# Fitting a minibinder to HU-beta

The target is the DNA-binding protein HU-beta from Alistipes dispar: MNKRELVKAVAAESGFTGVEAARAANAMLRVIAQSLQRGERVSVPGFGAFSVRDRKGRTGHNPATGKAIRIEAKRVVKFKPGKALQFDAAPSGASKSVRKGVRR

The starting binder has 75 residues: SDGTFAIRMMQVLFALVTGRTRRAERLLERIIREVRSPRKRRLAEIALEAVREGSREGFRRFLEAFERFLEELSQ

In silico complex, binder last:
Amino acid sequence: MNKRELVKAVAAESGFTGVEAARAANAMLRVIAQSLQRGERVSVPGFGAFSVRDRKGRTGHNPATGKAIRIEAKRVVKFKPGKALQFDAAPSGASKSVRKGVRR
Amino acid sequence: SDGTFAIRMMQVLFALVTGRTRRAERLLERIIREVRSPRKRRLAEIALEAVREGSREGFRRFLEAFERFLEELSQ
Repeated sequence: MNKRELVKAVAAESGFTGVEAARAANAMLRVIAQSLQRGERVSVPGFGAFSVRDRKGRTGHNPATGKAIRIEAKRVVKFKPGKALQFDAAPSGASKSVRKGVRR
Repeated sequence: SDGTFAIRMMQVLFALVTGRTRRAERLLERIIREVRSPRKRRLAEIALEAVREGSREGFRRFLEAFERFLEELSQ
């Protein structure tokens, strides 16, 4: 599904015109993108939350040449699914979290 | 802040497009009580009027005002 098809679905769901749905969708996407660029967390209640995590820079080595290389720090967008996107756990081991260390 | 207000207004818009009109209304009433900027309050009031009126013209006015706010925020 592309953006145009999404807009049509929003219009159908909301009863808005295609123009209204497009403007609404564009405004929401714009807010999300701009907020994440500023490092702000964006919560969409019932759907999920977007956030930015920093990955620290480090020094590695080029395996082909053996020379030291700088791996630059960068920012990564993370998404935490909300209730509407939670599904049954996959069989054995697939849903474990290393960070927890103990099954719940 | 202008970014925080924009996120809250996006949450209002999301509630509206998903048919949660009462949620949108409650969010807007809270925003109006909390914001101190006359400009932000007016935008939220336009949105609340649109929600309560239930008219396409009201919603169009809200979208136009919100788009202008976001454009100015990006400059």

The site has a hydrophobic center, including target Ala24, Ala27, Met28, Val31 and Val44, bordered by charged Glu20, Arg23 and Arg30. The binder's helix 1 covers the center and reaches a target strand, while its helix 4 follows the charged border.

All structures and binding effects here are computed, and none is measured. Each mutant is compared with the template, the best design so far, which stays in place unless beaten. Swapped residues always belong to the binder.

## The hydrophobic center

Problem: The first mutant has leucine in place of Ile7, glutamate in place of Leu13 and histidine in place of Arg20. On the target, Ile7 meets Ser35 and Val42, Leu13 covers Ala24 and Met28, and Arg20 grazes Pro45. Would it outcompete the template?

Solution: No, it is predicted to lose badly, with no reliable pose. A charge in the hydrophobic center is a likely cause.

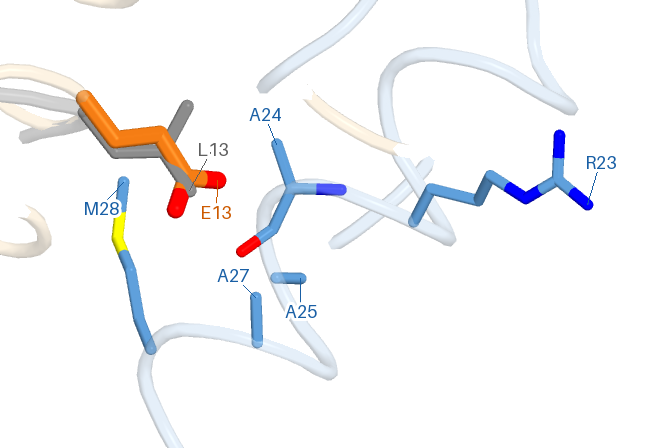
Glutamate (orange) in place of Leu13 (gray), near target Ala24 and Met28 (blue). Only one of the repeated predictions is pictured each time, with dashes for its possible hydrogen bonds; the text goes by what most predictions agree on, which may be fewer bonds.

Problem: Take isoleucine in place of Phe14, lysine in place of binder Arg23 and isoleucine in place of Phe66. On the target, Phe14 covers Met28 and Val44, the arginine brushes Pro45, and Phe66 meets Ala27 and Val31. Are these swaps affinity-enhancing or affinity-reducing?

Solution: They are expected to be strongly reducing, and the docking becomes uncertain. Losing both rings may leave the center underfilled.

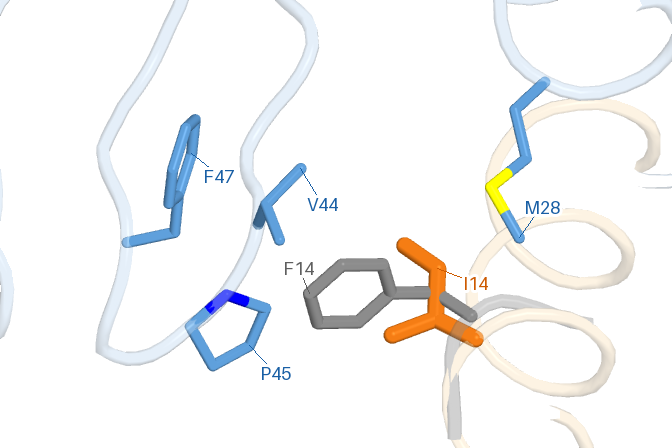
Isoleucine in place of Phe14, near target Met28 and Val44.

Problem: Try asparagine in place of Gln11, methionine in place of Leu13 and asparagine in place of Glu67. Gln11 touches target Pro45 and hydrogen-bonds to the Ser43 backbone, Leu13 covers target Ala24 and Met28, and Glu67 salt-bridges target Arg23. How does affinity change?

Solution: Predicted affinity falls sharply. Asn11 keeps the hydrogen bond and Met13 the packing, so the lost salt bridge and Pro45 contact are likelier causes.

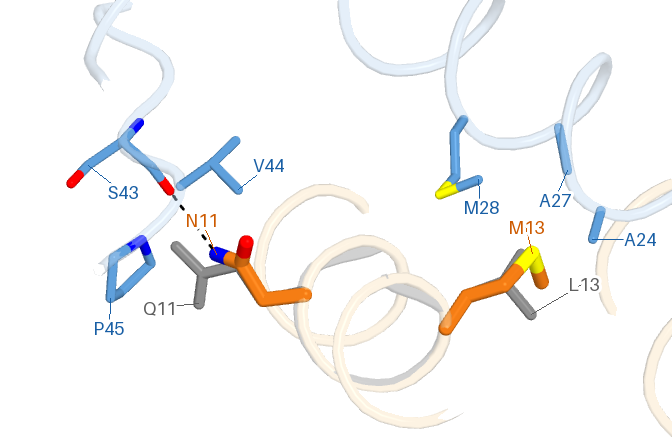
Methionine in place of Leu13 and asparagine in place of Gln11, near target Met28 and Ser43.

## The arginine border

Problem: Consider histidine in place of Ile7, alanine in place of Glu67 and valine in place of Leu70. Ile7 meets target Ser35 and Val42, Glu67 pairs with target Arg23, and Leu70 rests against target Ala27, Arg30 and Val31. Would this mutant outcompete the template?

Solution: No, it is modelled as far weaker, without a convincing pose. Alanine cannot form the salt bridge, and valine may fit leucine's place poorly.

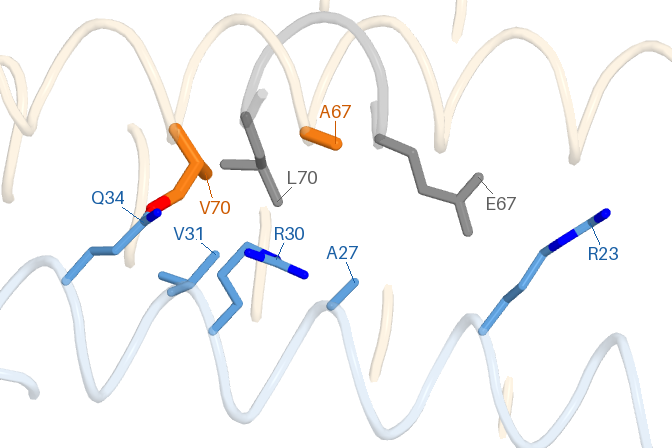
Valine in place of Leu70 and alanine in place of Glu67, near target Arg23 and Arg30.

Problem: Now put leucine in place of Glu67, the partner of target Arg23, and methionine in place of Leu70, which covers target Ala27, Arg30 and Val31. Does this enhance or reduce affinity?

Solution: A large reduction is expected, and no dependable pose emerges. Extra hydrophobic surface apparently cannot replace the original charge pair and fit.

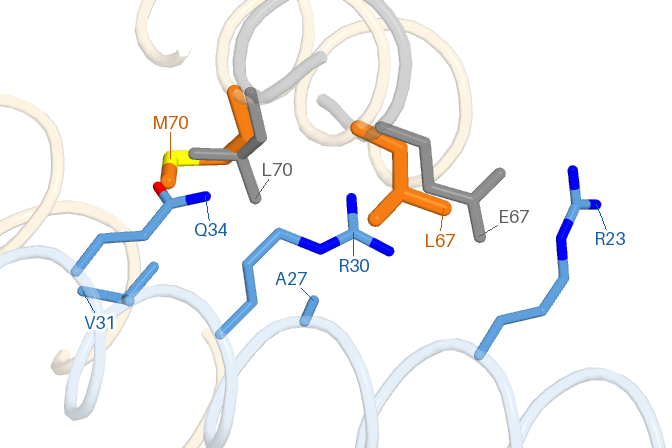
Methionine in place of Leu70 and leucine in place of Glu67, near target Arg23 and Val31.

Problem: This mutant carries arginine in place of Met10, glutamate in place of Arg60 and lysine in place of Glu71. Met10 sits among target Met28, Val31 and Val44, Arg60 grazes target Arg23, and Glu71 salt-bridges target Arg30. What happens to affinity?

Solution: Computed affinity drops steeply, leaving the binder's placement uncertain. Arg10 would probably bury a charge, and Lys71 could repel target Arg30.

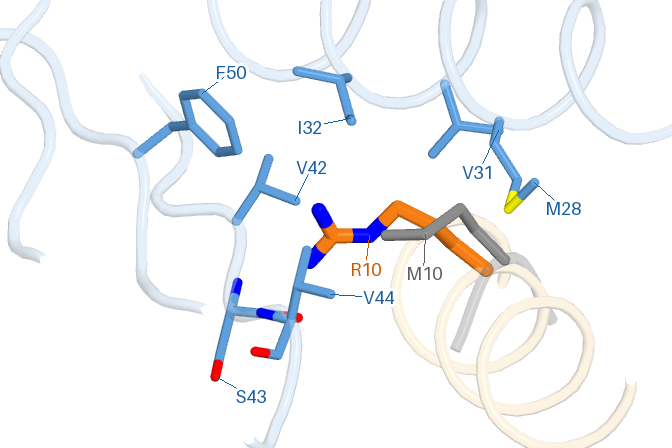
Arginine in place of Met10, overlaid on the template's pose near target Met28, Val31 and Val44.

## Around target Phe16 and Glu20

Problem: Take methionine in place of Leu16, leucine in place of Phe59 and serine in place of Leu63. Leu16 brushes target Phe16, Phe59 contacts target Phe16 and Glu20, and Leu63 meets target Glu20 and Ala24. Would this mutant outcompete the template?

Solution: No, it is predicted to lose heavily. Met16 and Leu59 preserve their contacts, but Ser63 only skims target Arg23, suggesting that lost packing contributes.

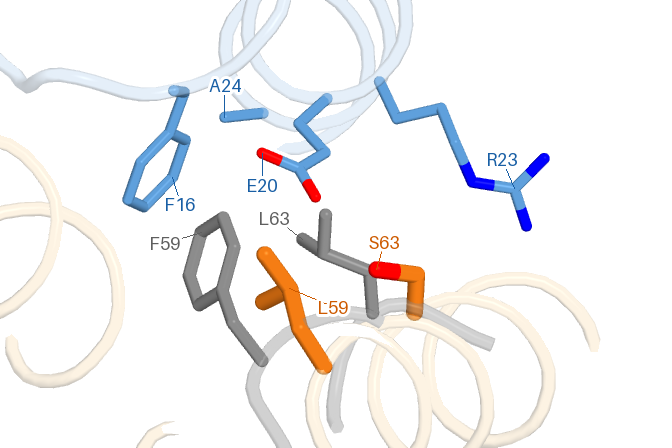
Leucine in place of Phe59 and serine in place of Leu63, near target Phe16, Glu20 and Ala24.

Problem: Try phenylalanine in place of Leu16, leucine in place of Val17 and lysine in place of Arg56. Leu16 grazes target Phe16, Val17 touches target Val10, Phe16 and Met28, and Arg56 salt-bridges target Glu20. Is this affinity-enhancing or affinity-reducing?

Solution: It is expected to be reducing. All three new residues contact target Phe16, with Leu17 also reaching target Ala24, and Lys56 target Thr17 and Glu20. That may not repay the lost salt bridge and valine's other contacts.

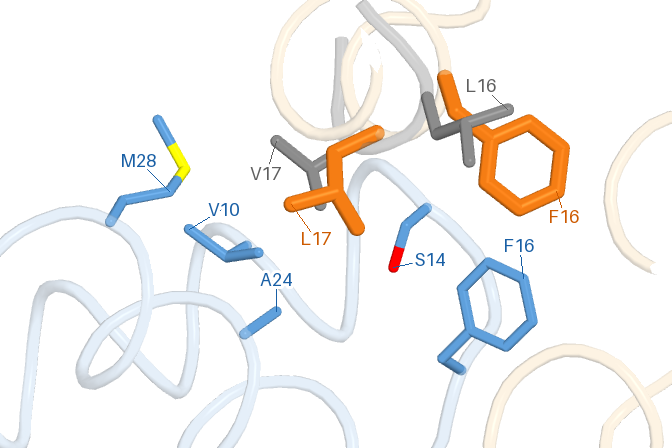
Leucine in place of Val17 and phenylalanine in place of Leu16, near target Val10 and Phe16.

## The face of helix 1

Problem: Consider leucine in place of Ile7, histidine in place of Leu13 and aspartate in place of Glu71. Ile7 touches target Ser35 and Val42, Leu13 covers target Ala24 and Met28, and Glu71 pairs with target Arg30. How does affinity change?

Solution: It is predicted to plunge, with no trustworthy pose. Polar histidine may suit the center poorly, and aspartate may fall short of the arginine.

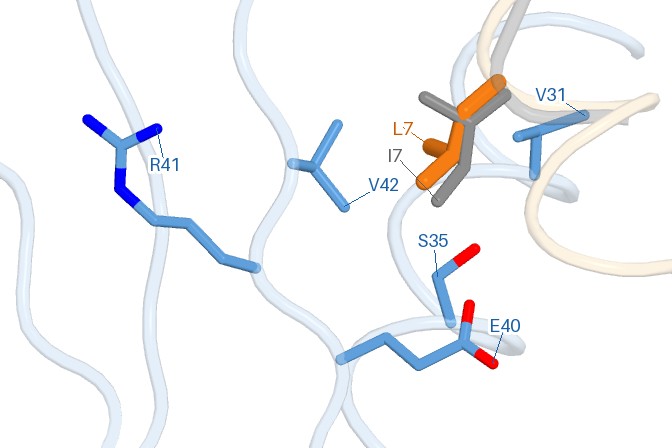
Leucine in place of Ile7, overlaid on the template's pose near target Ser35 and Val42.

Problem: Put tryptophan in place of Phe14, which covers target Met28 and Val44, and leucine in place of Glu67, which pairs with target Arg23. Would this mutant outcompete the template?

Solution: No, its computed binding is far weaker and its pose unresolved. Tryptophan may crowd the center, though removing the salt bridge could also explain the result.

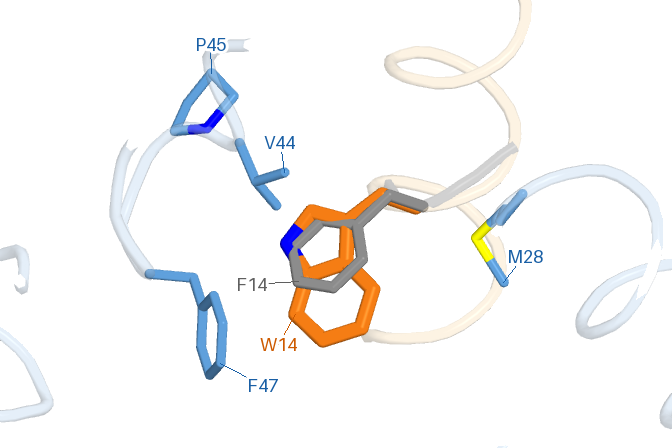
Tryptophan in place of Phe14, overlaid on the template's pose near target Met28, Val44 and Phe47.

Problem: Take leucine in place of Met10, which contacts target Met28, Val31 and Val44, and histidine in place of Arg56, which salt-bridges target Glu20. Are these swaps affinity-enhancing or affinity-reducing?

Solution: They are expected to be enhancing, and this mutant becomes the template. Leu10 trades target Val44 for Ile32, while His56 lies against target Thr17 and Glu20, hydrogen-bonding to the latter. Either fit may outweigh the packing that binder Ile7, Leu13 and Val17 lose.

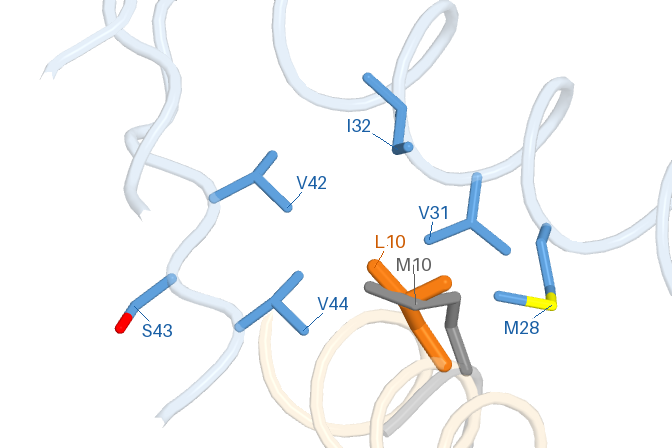
Leucine in place of Met10, near target Met28, Val31 and Ile32.

Problem: Try tyrosine in place of Phe14, currently against target Met28, Val44 and Phe47, and lysine in place of Phe59, against target Phe16. How does affinity change?

Solution: Predicted affinity stays about the same, so neither swap is kept. Tyr14 preserves the ring's contacts, and Lys59 touches target Phe16 and Glu20. Both seem able to take over the existing packing.

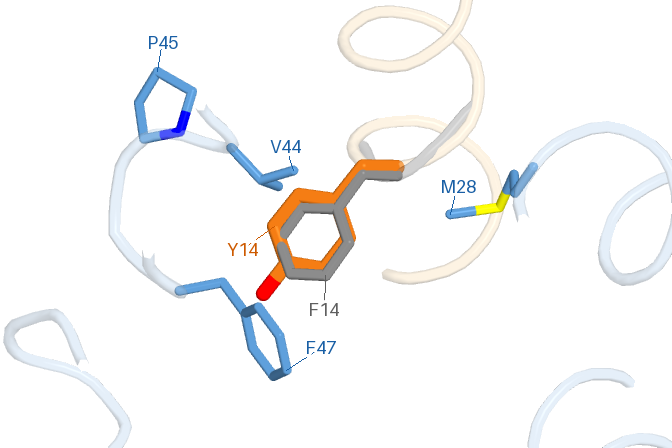
Tyrosine in place of Phe14, near target Met28, Val44 and Phe47.

## The Glu40 loop and the middle of helix 4

Problem: Consider serine in place of Gly3, which skims target Arg38 and Glu40, and glutamine in place of Leu63, which rests on target Ala24. Would this mutant outcompete the template?

Solution: Plausibly not; they are modelled as evenly matched, and the template stays. Ser3 hydrogen-bonds to target Glu40, while Gln63 bonds to the target's Glu20 backbone and touches its Arg23. Losing binder Glu64's salt bridge may offset these gains.

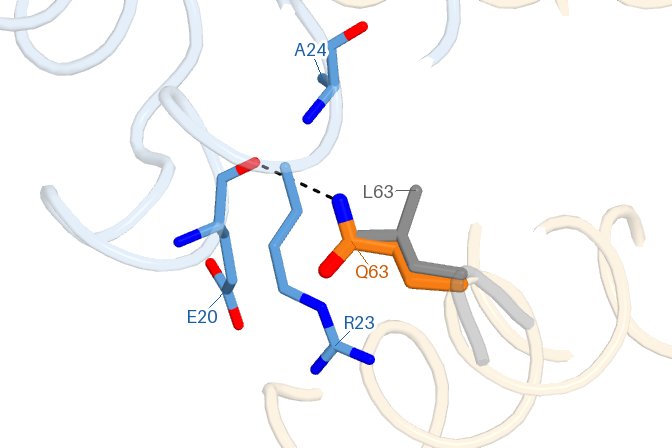
Glutamine in place of Leu63, near target Glu20, Arg23 and Ala24.

Problem: This mutant has glutamine in place of Ile7, phenylalanine in place of Leu63 and aspartate in place of Glu64. Ile7 touches target Ser35, Leu63 meets target Ala24, and Glu64 salt-bridges target Arg23. Does this enhance or reduce affinity?

Solution: Enhancement is expected, and all three swaps join the template. Gln7 hydrogen-bonds to target Glu40 and the Arg41 backbone and touches target Val42. Phe63 spans target Glu20, Arg23 and Ala24, while Asp64 keeps the salt bridge. The new bonds and broader packing may both help.

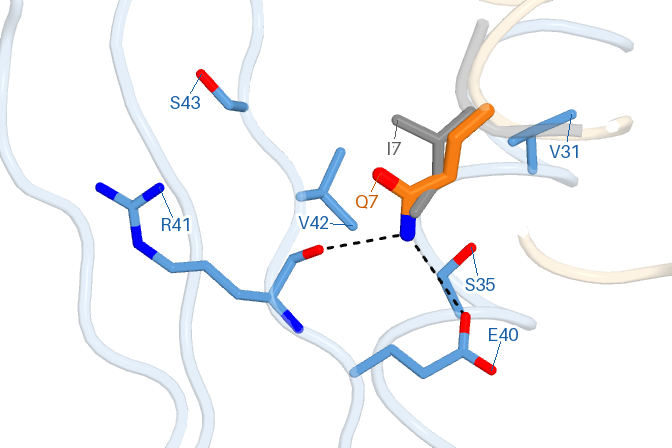
Glutamine in place of Ile7, near target Glu40, Arg41 and Val42.

## Packing along both helices

Problem: Take phenylalanine in place of Leu16, now against target Phe16, and lysine in place of Leu70, which covers target Ala27, Arg30 and Val31. What happens to affinity?

Solution: Computed affinity falls sharply. The new ring keeps leucine's contact, but Lys70 gives up the packing and brings positive charge near target Arg30. Its hydrogen bond to target Gln34 apparently cannot compensate.

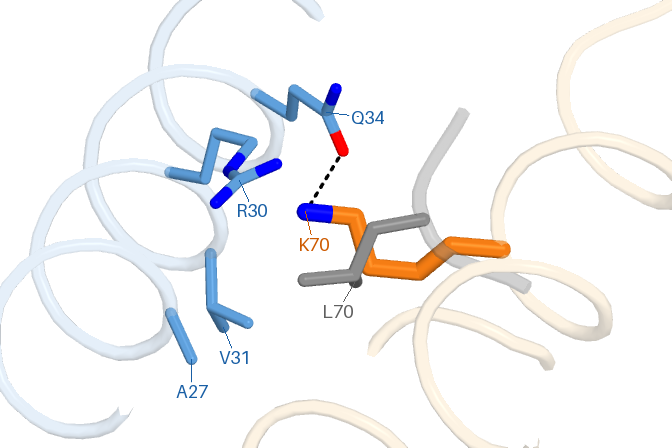
Lysine in place of Leu70, near target Arg30 and Gln34.

Problem: Put alanine in place of Val17, which touches target Val10 and Met28, and valine in place of Phe63, which spans target Glu20, Arg23 and Ala24. Would this mutant outcompete the template?

Solution: No, it is predicted to lose. Ala17 only grazes its neighbors and Val63 retains just target Arg23, so the smaller side chains probably leave gaps.

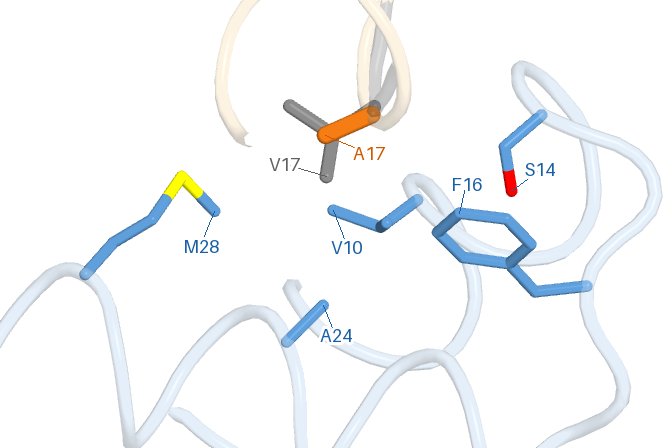
Alanine in place of Val17, near target Val10 and Met28.

Problem: Try asparagine in place of Gln7, which hydrogen-bonds to target Glu40 and Arg41, and leucine in place of Phe63, which covers target Glu20, Arg23 and Ala24. Is this affinity-enhancing or affinity-reducing?

Solution: It is expected to be reducing. Asn7 loses the hydrogen bonds, probably because it is one carbon shorter, and Leu63 no longer reaches target Glu20. Either loss could matter.

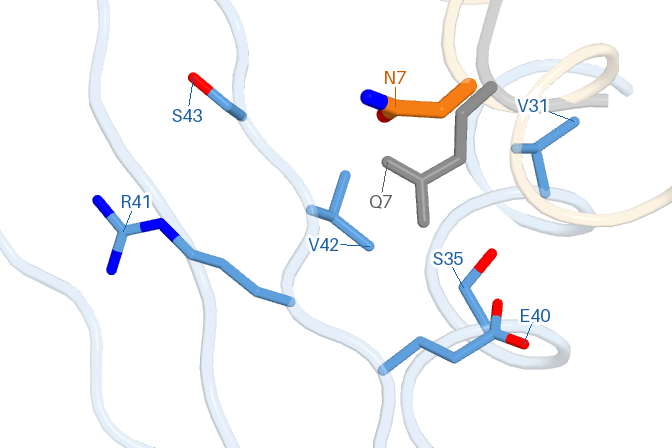
Asparagine in place of Gln7, near target Glu40, Arg41 and Val42.

Problem: Consider leucine in place of Phe14, glutamate in place of Val17 and lysine in place of Arg60. Phe14 covers target Met28 and Val44, Val17 meets target Val10 and Met28, and Arg60 brushes target Arg23. How does affinity change?

Solution: Modelled affinity drops steeply, and no credible pose remains. Burying glutamate while removing an aromatic ring probably disrupts the center.

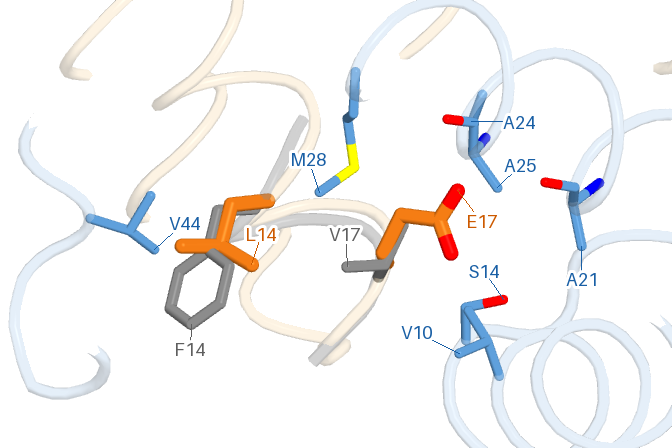
Glutamate in place of Val17 and leucine in place of Phe14, near target Val10, Met28 and Val44.

Problem: Take valine in place of Phe59, proline in place of Glu67 and methionine in place of Leu70. Phe59 touches target Phe16 and Glu20, Glu67 pairs with target Arg23, and Leu70 covers target Ala27, Arg30 and Val31. Would this mutant outcompete the template?

Solution: No, it is predicted to fall far behind. Val59 keeps its contacts, but Pro67 makes no lasting ones and Met70 retains only target Val31. Proline may also distort helix 4.

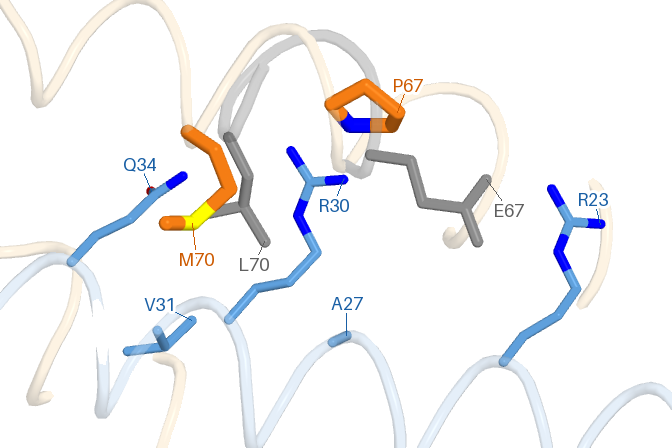
Methionine in place of Leu70 and proline in place of Glu67, near target Arg23 and Val31.

## The whole interface

The best design is: SDGTFAQRMLQVLFALVTGRTRRAERLLERIIREVRSPRKRRLAEIALEAVREGSHEGFRRFFDAFERFLEELSQ

It carries Gln7, Leu10, His56, Phe63 and Asp64, and is predicted to bind far better than the start. These swaps arrive in groups, so none earns individual credit.

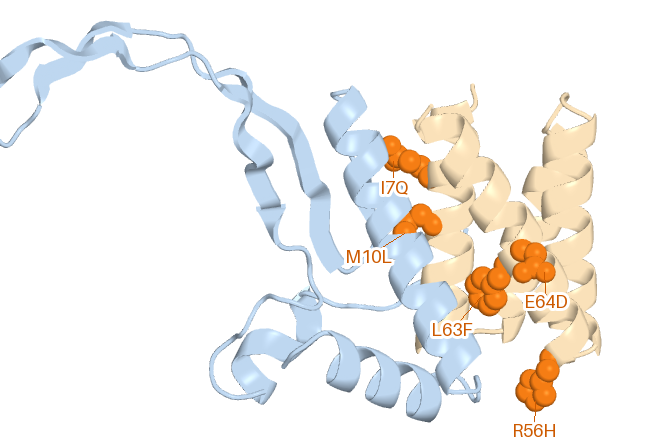
The final complex, with the target pale blue, the binder pale orange and side chains that differ from the start as orange spheres.

The predictions favor a hydrophobic binder face, with Leu10, Leu13, Val17, Phe66 and Leu70 covering the patch around target Met28 and Val31. Position 14 appears to suit phenylalanine or tyrosine, and position 63 a broad phenylalanine ring. Position 59 seems more forgiving.

At the edges, they favor matched polar partners: Gln7 for target Glu40 and the Arg41 backbone, His56 for target Glu20, and acidic residues at 64 and 67 for target Arg23.

They disfavor charges in the center, small side chains at 17 and 63, and lysine beside target Arg30. Every mutant that replaces Leu13, Glu67 or Leu70 is predicted to bind far more weakly. Other swaps always accompany those changes, but the pattern argues for keeping all three.